# Mutations in a minibinder against a xylose isomerase-like TIM barrel protein

A loop proline is the most distinctive residue of the site examined here, on a xylose isomerase-like TIM barrel domain-containing protein. All structures are predicted, and every statement about binding rests on a computed assessment of their interfaces, not on measurement.

Target sequence, possibly one domain of the protein: MSAVGIMQGRLSPARNGRLQSFPVETWRDEFFRAREAGLACLEWVYERQTESDNPLRTDDGLAETQRLAKETGVAVWSVCADYYMTNRLIQSDGKLDAGGVEHLVWLVGRVGALPARHIVLPFVDASSLATPREREGLASLLEAVMPAAEAAGVELHLETDVPPADVVRLMGRSDHPLVRITYDIGNSAALDRDPVEELTALRPWLGSVHVKDRAVGGGSVPLGRGAVDFPTCVRLIREAGFAGEWILQAAREDGVSEVALAIRNRRFVEEHLAAAAGRLI

Starting minibinder: MKRFSERVVRRYFRWKLVRKLGFSREEADRAVRGLDLEQIRALLEISDGLTPEELRALIEEAMR

Backbone model:
């Protein structure tokens, strides 16, 4: 059984030219396509733009999702909450958006009802915690949300662009053991981060991994064509004790079917995992 | 808590004892070391309905 999963939407044609979007027309098909591609799981996308069509909003939709997961053997272990990239939880002065927090508490409950193991909160790009005030607001956010996460049995995984020198300070604001980090290999490479320094700093909190490749300062490129040092990253992530699924979030390619691309990217990750395991024996 | 790894469950138990229930770091460390995973999960299941004193008593009994 593969240790590789995929971000929802990557087994469907791009919606409106977007790299990542909830696949309104094809989300059911993606279970069967993931099985065909030999993938273990889908990471679910929850975003504002397509919220009204997301099956996680309704009990019937949850039941259908559970049925498809059971039928195909393709699990849903995580939800990527892109919703909060446009609906910022922490305002520029560090204060919380009360409506956003209420929405997140509700969504955490839905994540638990799947059931899924964690929700990814992206604090990157437009939602970056760029300033000390915004970073101070994280503690208030976690105080507000973690009771719901505890009740739902859900970890919160933060995907951030905070420099490695500041990671310990950021993560220490809560010290809650259910608060962890999603490490996006490609996004870190795009920021020209040293993977040794960065993975060393975030190791105590490493909870999940997104796999993409990017040029320094650039957008997504095919795996192996960008700035990611995959042998080093895979080795260090394994040495940190990570045993979860590696979630493909890779570039799209014209002229390659989504399933064929997913198979190629799955094999790429599996080859690096096998090479890393051989080095440890 | 059944869905979390043993490492996470033990860290959560320690965290809860210290930060929510007023245990000393020494008491919490002793409890985490002295209990097996099934015992910790059972105690977590009922901990919200117990006073810290009641929970201490159950922990001591379980460790005997």
């Amino acid at each position: 059984m593969s240790a590789v999963g995929i971000m929802q939407g990557r087994l469907s044609p791009a919606r409106n030219g977007r790299l990542q979007s909830f696949p309104v027309e094809t989300w059911r098909d993606e279970f069967f396509r993931a099985r065909e591609a030999g993938l273990a799981c889908l990471e679910w996308v929850y975003e504002r733009q397509t919220e009204s069509d997301n099956p996680l909003r309704t009990d019937d939709g949850l039941a259908e999702t559970q049925r498809l997961a059971k039928e195909t053997g393709v699990a849903v272990w995580s939800v990527c909450a892109d919703y909060y990239m446009t609906n910022r939880l922490i305002q520029s002065d560090g204060k919380l958006d009360a409506g956003g927090v209420e929405h997140l508490v509700w969504l955490v409950g839905r994540v638990g009802a799947l059931p899924a193991r964690h929700i990814v909160l992206p604090f990157v790009d437009a939602s970056s915690l760029a300033t000390p005030r915004e970073r101070e607001g994280l503690a208030s956010l976690l105080e507000a949300v973690m009771p719901a996460a505890e009740a739902a049995g859900v970890e919160l995984h933060l995907e951030t662009d905070v420099p490695p020198a500041d990671v310990v300070r950021l993560m220490g604001r809560s010290d809650h053991p259910l608060v962890r980090i999603t490490y996006d290999i490609g996004n870190s490479a795009a920021l020209d981060r040293d993977p040794v320094e960065e993975l060393t700093a975030l190791r105590p909190w490493l909870g999940s991994v997104h796999v993409k490749d990017r040029a320094v300062g650039g957008g997504s490129v095919p795996l192996g064509r960008g700035a990611v040092d995959f042998p080093t990253c895979v080795r260090l992530i394994r040495e940190a004790g990570f045993a979860g699924e590696w979630i493909l979030q890779a570039a799209r390619e014209d002229g390659v079917s989504e399933v064929a691309l997913a198979i190629r990217n799955r094999r790429f990750v599996e080859e690096h995992l096998a090479a890393a395991a051989g080095r440890l024996i | 808590m059944k869905r979390f790894s043993e490492r996470v469950v033990r860290r959560y138990f320690r965290w809860k004892l210290v930060r929510k229930l007023g245990f000393s770091r020494e008491e919490a460390d002793r409890a985490v070391r002295g209990l097996d995973l099934e015992q910790i999960r059972a105690l977590l299941e009922i901990s919200d309905g117990l006073t810290p004193e009641e929970l201490r008593a159950l922990i001591e009994e379980a460790m005997r």

The binder has 64 residues, and every higher residue number belongs to the target. Each variant is made from, and compared with, the working design, meaning the best so far. The starting design has no reliably modelled position on the target.

## Variant 1: Met4, Thr8, Phe12

With methionine in place of Phe4, threonine in place of Val8 and phenylalanine in place of Tyr12, predicted binding is stronger. The binder now takes up a defined position. Met4, in the N-terminal loop, lies against the target's Gly153, Val154 and Leu178. On the first helix, Thr8 hydrogen-bonds to Glu155, which valine's side chain cannot do, and Phe12 rests on Glu150, His176, Pro177 and Leu178. These pairings are chemically sensible, but their separate contributions are unknown. All three mutations enter the working design.

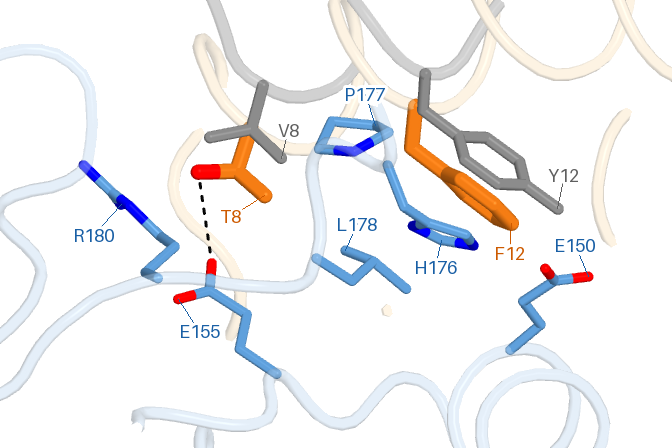
Phenylalanine in place of Tyr12 and threonine in place of Val8 near the target's Glu155 and Pro177, with old side chains gray, new ones orange and target residues blue. Dashes in these pictures mark polar contacts in a single prediction; the text follows the consensus of the predictions, so the two can differ.

## Variant 2: Arg4, Ala8, Asn11, Leu12

This variant has arginine in place of Met4, alanine in place of Thr8, asparagine in place of Arg11 and leucine in place of Phe12. Predicted binding is much weaker, and the binder can no longer be placed with confidence. A charge replaces the nonpolar group beside Leu178, the hydroxyl that reached Glu155 disappears, and both residues that lay on Pro177 shrink. Any of these could contribute. The working design is unchanged.

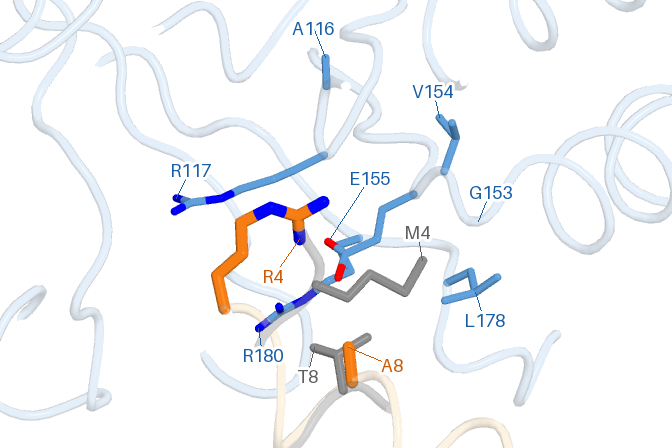
Arginine in place of Met4 and alanine in place of Thr8, overlaid on the earlier pose near Val154, Glu155 and Leu178.

## Variant 3: Ala3, His4, Gly20

Alanine in place of Arg3, histidine in place of Met4 and glycine in place of Lys20 give weaker predicted binding. No dependable pose remains. Alanine has little of the surface that Arg3 laid against Pro115 and Arg117, and histidine is more polar than the methionine beside Val154 and Leu178. Lys20 had no lasting contact, though glycine may loosen its helix. None is kept.

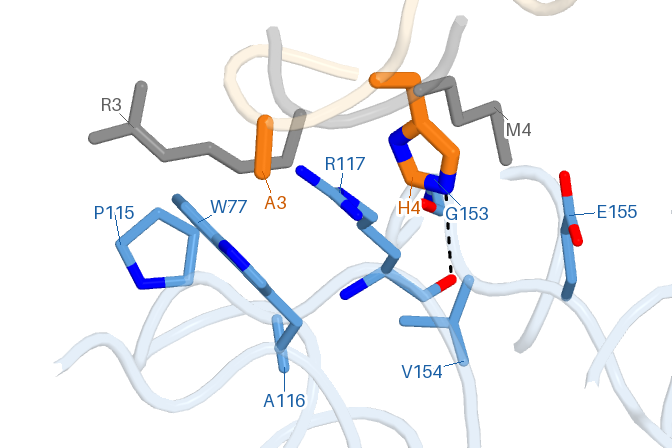
Histidine in place of Met4 and alanine in place of Arg3, near Pro115, Arg117 and Gly153.

## Variant 4: Gly2

Glycine in place of Lys2 leaves predicted binding about the same. Neither residue at this loop position holds a contact with the target, so the lysine appears dispensable. Nearby, Arg3 slips off Arg117 and Met4 off Val154 without evident cost. The working design retains Lys2.

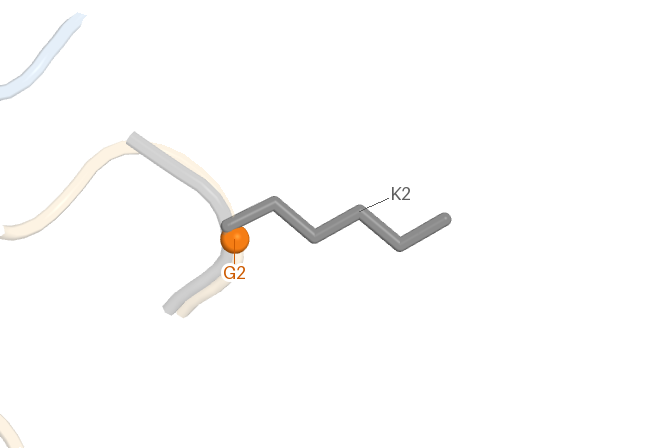
Glycine in place of Lys2, with no target residue close enough to be drawn.

## Variant 5: Trp8, Tyr21, Gln41

Predicted binding is far weaker with tryptophan in place of Thr8, tyrosine in place of Leu21 and glutamine in place of Arg41. The binder's position becomes uncertain. Of the replaced residues, only Thr8 engaged the target, so a bulky indole where a small hydroxyl met Glu155 is the likeliest cause. The other two mutations could still affect the binder's fold. The variant is dropped.

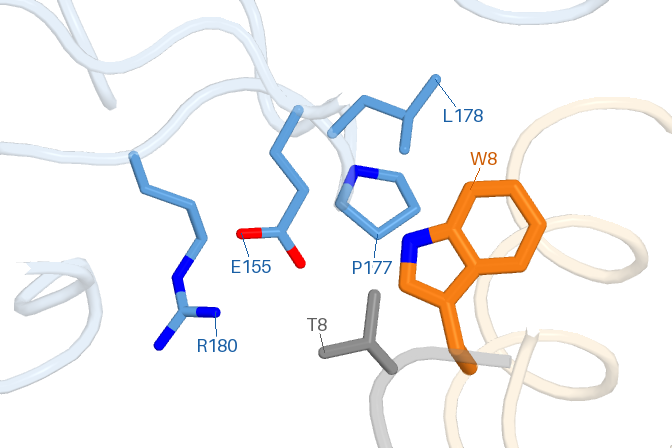
Tryptophan in place of Thr8, near Glu155, Leu178 and Arg180.

## Variant 6: Tyr12, Phe15, His19

Tyrosine in place of Phe12, phenylalanine in place of Trp15 and histidine in place of Arg19 weaken predicted binding sharply. The model gives no trustworthy pose. In the working design, Trp15 covers Asp175, His176 and Pro177 and hydrogen-bonds to Asp175, with which Arg19 forms a salt bridge. Phenylalanine lacks the indole NH, and histidine is short and mostly neutral, so both polar links are probably lost just as position 12 gains a hydroxyl. Nothing is carried forward.

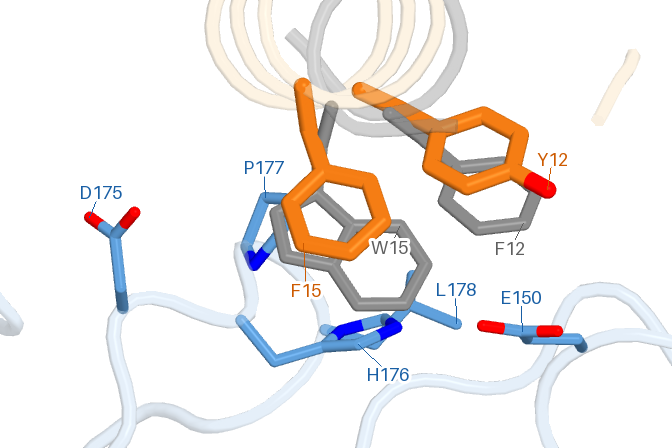
Phenylalanine in place of Trp15 and tyrosine in place of Phe12, near Asp175, His176 and Pro177.

## Variant 7: Arg2, Phe4, Trp8, Tyr12

Here the binder carries arginine in place of Lys2, phenylalanine in place of Met4, tryptophan in place of Thr8 and tyrosine in place of Phe12. Predicted binding is again much weaker, with no settled placement. Positions 4 and 12 revert to their starting residues, and position 8 loses the hydroxyl that met Glu155. Three larger side chains together may crowd the surface around Leu178. The working design stands.

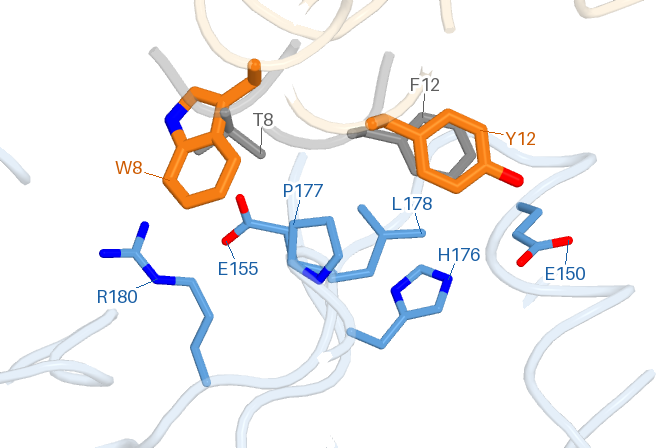
Tyrosine in place of Phe12 and tryptophan in place of Thr8, near Glu155, Pro177 and Leu178.

## Variant 8: Ala20

With alanine in place of Lys20 alone, predicted binding is weaker. The pose becomes unreliable, although this first-helix lysine has no persistent target contact. The contacts do not explain the result, and Lys20 stays.

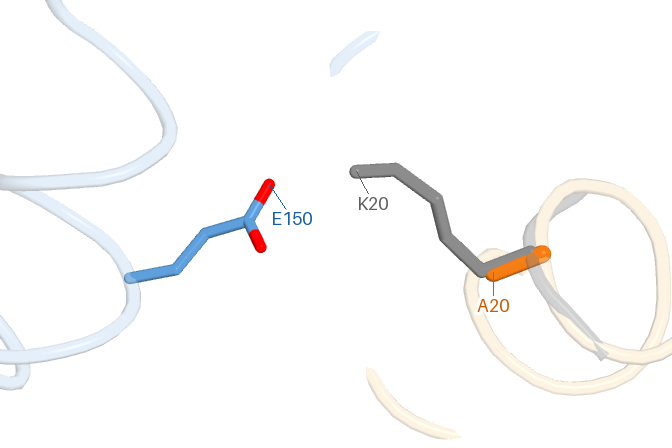
Alanine in place of Lys20, with the target's Glu150.

## Variant 9: Gly2, His3, Ala9

Glycine in place of Lys2, histidine in place of Arg3 and alanine in place of Val9 make predicted binding much stronger. Arg3 only leaned on Pro115 and Arg117. His3 lies against Pro115 and Gly153, hydrogen-bonds to the backbone of Ala152 and Gly153, and forms a hydrogen bond to Arg117 through its own backbone. A compact polar ring plausibly suits this exposed main chain better than a long cation beside a target arginine.

Elsewhere, Arg7 gains a hydrogen bond to the backbone of Gly241, while Met4 leaves Val154 and Leu178. Gly2 and Ala9 make no lasting contacts, so His3 is the probable source of the gain, though it is not tested alone. This becomes the working design.

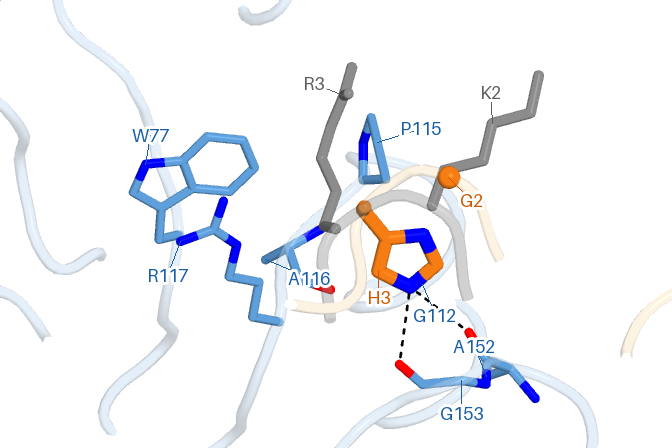
Histidine in place of Arg3 and glycine in place of Lys2, near Pro115, Arg117, Ala152 and Gly153.

## Variant 10: Thr5

Threonine in place of Ser5 strengthens predicted binding. In the N-terminal loop, serine only grazed Arg117, whereas threonine sits against it. The added methyl group presumably supplies the extra contact, and as the sole mutation, Thr5 accounts for the gain. It joins the working design.

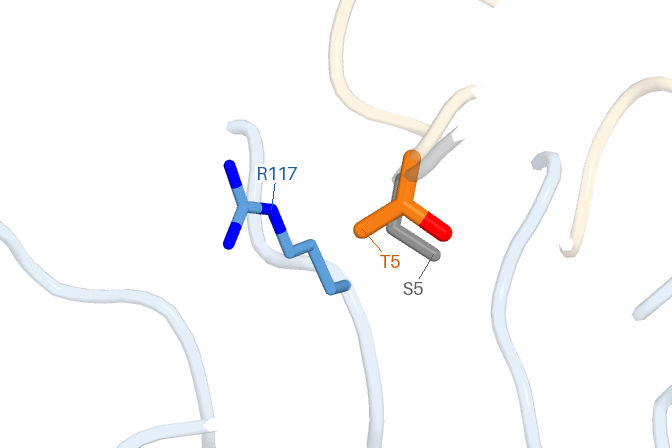
Threonine in place of Ser5, beside the target's Arg117.

## Variant 11: Glu11, Pro12, Arg20, Tyr48

The mutations are glutamate in place of Arg11, proline in place of Phe12, arginine in place of Lys20 and tyrosine in place of Asp48. Predicted binding is far weaker. Glu11 stays on Pro177 without Arg11's like-charge approach to Arg180. Pro12 keeps His176, Pro177 and Leu178 but loses Glu150, and Arg20 gives up the lysine's faint touch on that glutamate.

The binder shifts. Tyr48, in a later loop, reaches Pro147 and hydrogen-bonds to Glu150, which also forms a salt bridge with Lys16, while His3 loses its hydrogen bonds to Arg117 and Ala152. Proline may distort the first helix, and the new contacts evidently do not compensate. The variant is set aside.

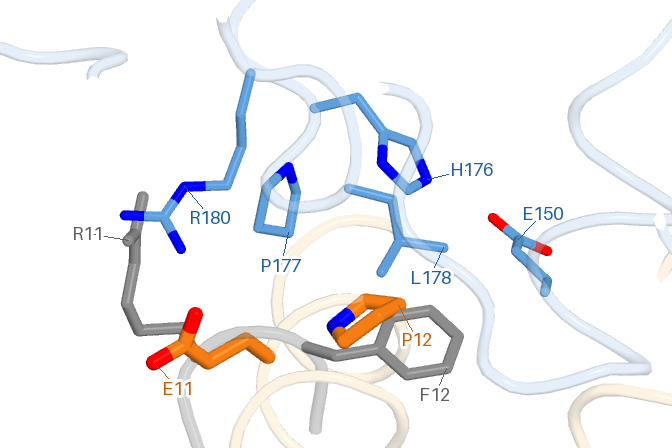
Proline in place of Phe12 and glutamate in place of Arg11, near Glu150, Pro177 and Arg180.

## Variant 12: Val5, Pro7, Glu11, Tyr12

Predicted binding is weaker with valine in place of Thr5, proline in place of Arg7, glutamate in place of Arg11 and tyrosine in place of Phe12. Several contacts nonetheless look favorable: Val5 stays on Arg117, Glu11 forms a salt bridge with Arg180, and Tyr12 keeps the ring's contacts while hydrogen-bonding to Glu150.

However, Pro7 loses the arginine's marginal contact with Gly241, Trp15 leaves Glu150, and His3 trades its hydrogen bond to Arg117 for one to the backbone of Ala116. The new polar pairs may not repay the cost of shedding water, but no single cause can be identified. The working design is retained.

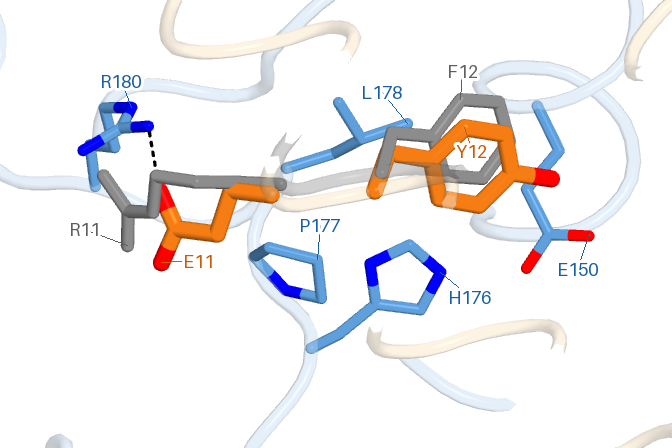
Tyrosine in place of Phe12 and glutamate in place of Arg11, near Glu150, His176 and Arg180.

## Variant 13: Tyr1, Met19, Lys25, Asn48

Tyrosine in place of Met1, methionine in place of Arg19, lysine in place of Arg25 and asparagine in place of Asp48 yield stronger predicted binding. Tyr1 preserves the N-terminal contact with Gly153 and adds a hydrogen bond to the backbone of Glu150. It is the likeliest contributor, since Lys25 and Asn48 remain off the interface and Met19 gives up the salt bridge to Asp175. Trp15 also lets go of Asp175, so that aspartate appears unnecessary in this design. All four mutations are carried forward.

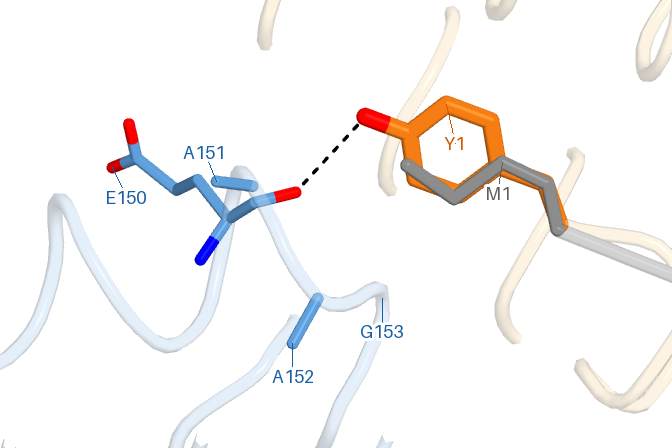
Tyrosine in place of Met1, near Glu150, Ala152 and Gly153.

## Variant 14: His12

With histidine in place of Phe12, predicted binding is much weaker. This one mutation leaves the binder without a credible pose. The phenyl ring spanned Glu150, His176, Pro177 and Leu178, and the smaller, polar imidazole is probably a poor match for the nonpolar surfaces of proline and leucine. Phe12 remains.

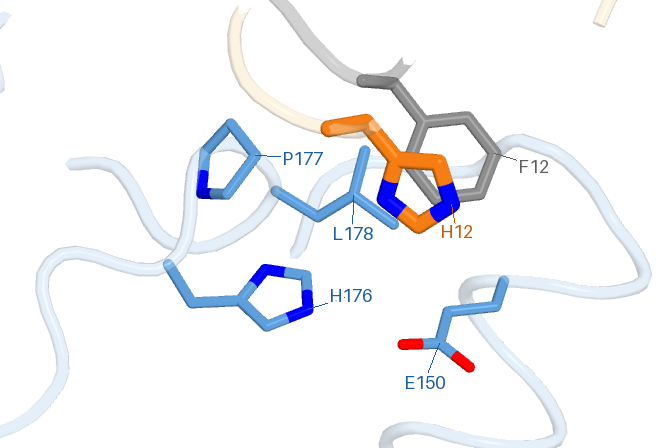
Histidine in place of Phe12, near Glu150, His176, Pro177 and Leu178.

## Variant 15: Tyr7, Leu11, Asp20

Tyrosine in place of Arg7, leucine in place of Arg11 and aspartate in place of Lys20 greatly weaken predicted binding. No clear pose survives, although the replaced residues did little: Arg7 sat near the like-charged Arg180, Arg11 brushed Pro177, and Lys20 brushed Glu150. Aspartate might repel Glu150, but the contacts explain little of so large a change. None is adopted.

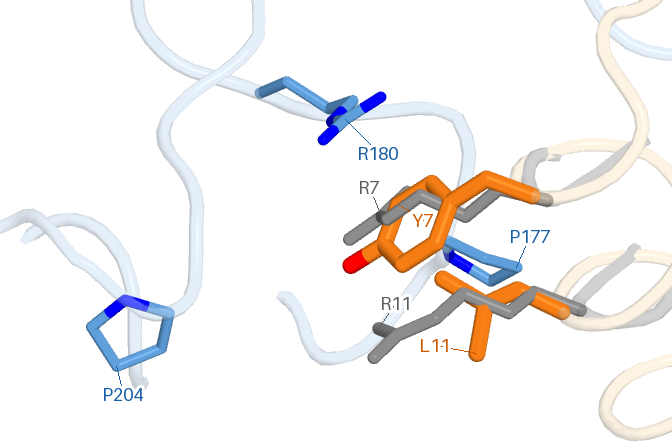
Tyrosine in place of Arg7 and leucine in place of Arg11, near Pro177, Arg180 and Pro204.

## Variant 16: Trp1, Gln3, Gln11

For tryptophan in place of Tyr1, glutamine in place of His3 and glutamine in place of Arg11, predicted binding is far weaker. Trp1 lies on Ala152 and Gly153 but lacks the hydrogen bond to Glu150. Gln3 contacts Trp77 and Pro115 and keeps the main-chain link to Arg117, yet loses the hydrogen bonds to Ala152 and Gly153. Gln11 and Thr8 both gain hydrogen bonds to Arg180, which apparently cannot offset these losses along the target's backbone. The working design is unchanged.

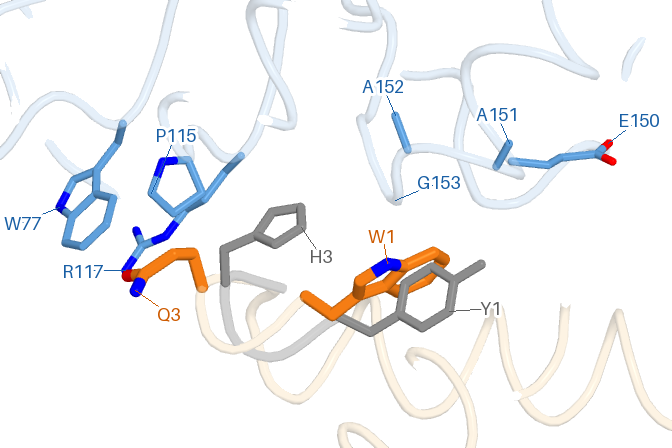
Glutamine in place of His3 and tryptophan in place of Tyr1, near Pro115, Glu150, Ala152 and Gly153.

## The final design

Variant 13 is the best overall, with a confidently modelled interface and much stronger predicted binding than the starting design.

Final sequence: YGHMTERTARRFFRWKLVMKLGFSKEEADRAVRGLDLEQIRALLEISNGLTPEELRALIEEAMR

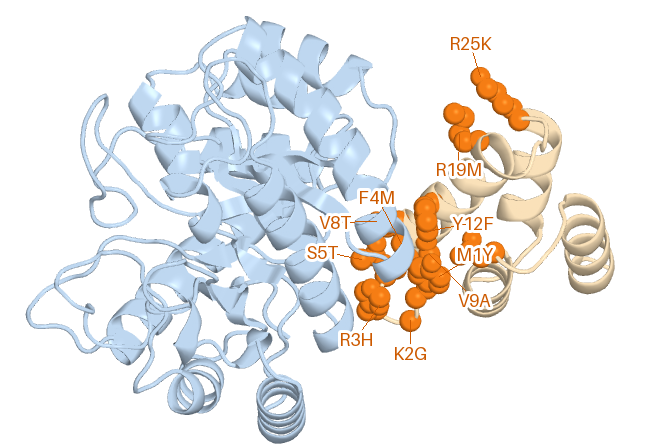
The final complex, with the target pale blue, the binder pale orange and side chains that differ from the start as orange spheres.

## What the predictions favor at this site

The binder's N-terminal loop and first helix carry the interface. In the loop, the predictions favor polar rings that hydrogen-bond to the target's backbone: tyrosine at position 1 for Glu150, and histidine at position 3 for Ala152 and Gly153. Methionine at position 4 covers Gly153, and threonine at position 5 fits Arg117 better than serine.

On the helix, they favor a small hydroxyl-bearing residue at position 8 for Glu155, phenylalanine at position 12 over Glu150, His176, Pro177 and Leu178, and tryptophan at position 15 over Glu150, His176 and Pro177. Only the preferences at positions 5 and 12 are supported by single mutations, along with an unexplained preference for lysine over alanine at position 20.

Histidine at position 12 is best avoided, and tyrosine, leucine or proline there, like tryptophan at position 8, appears only in variants with weaker predicted binding. A salt bridge to Asp175 appears optional, and new polar contacts with Arg180 do not seem worth losing the loop's hydrogen bonds.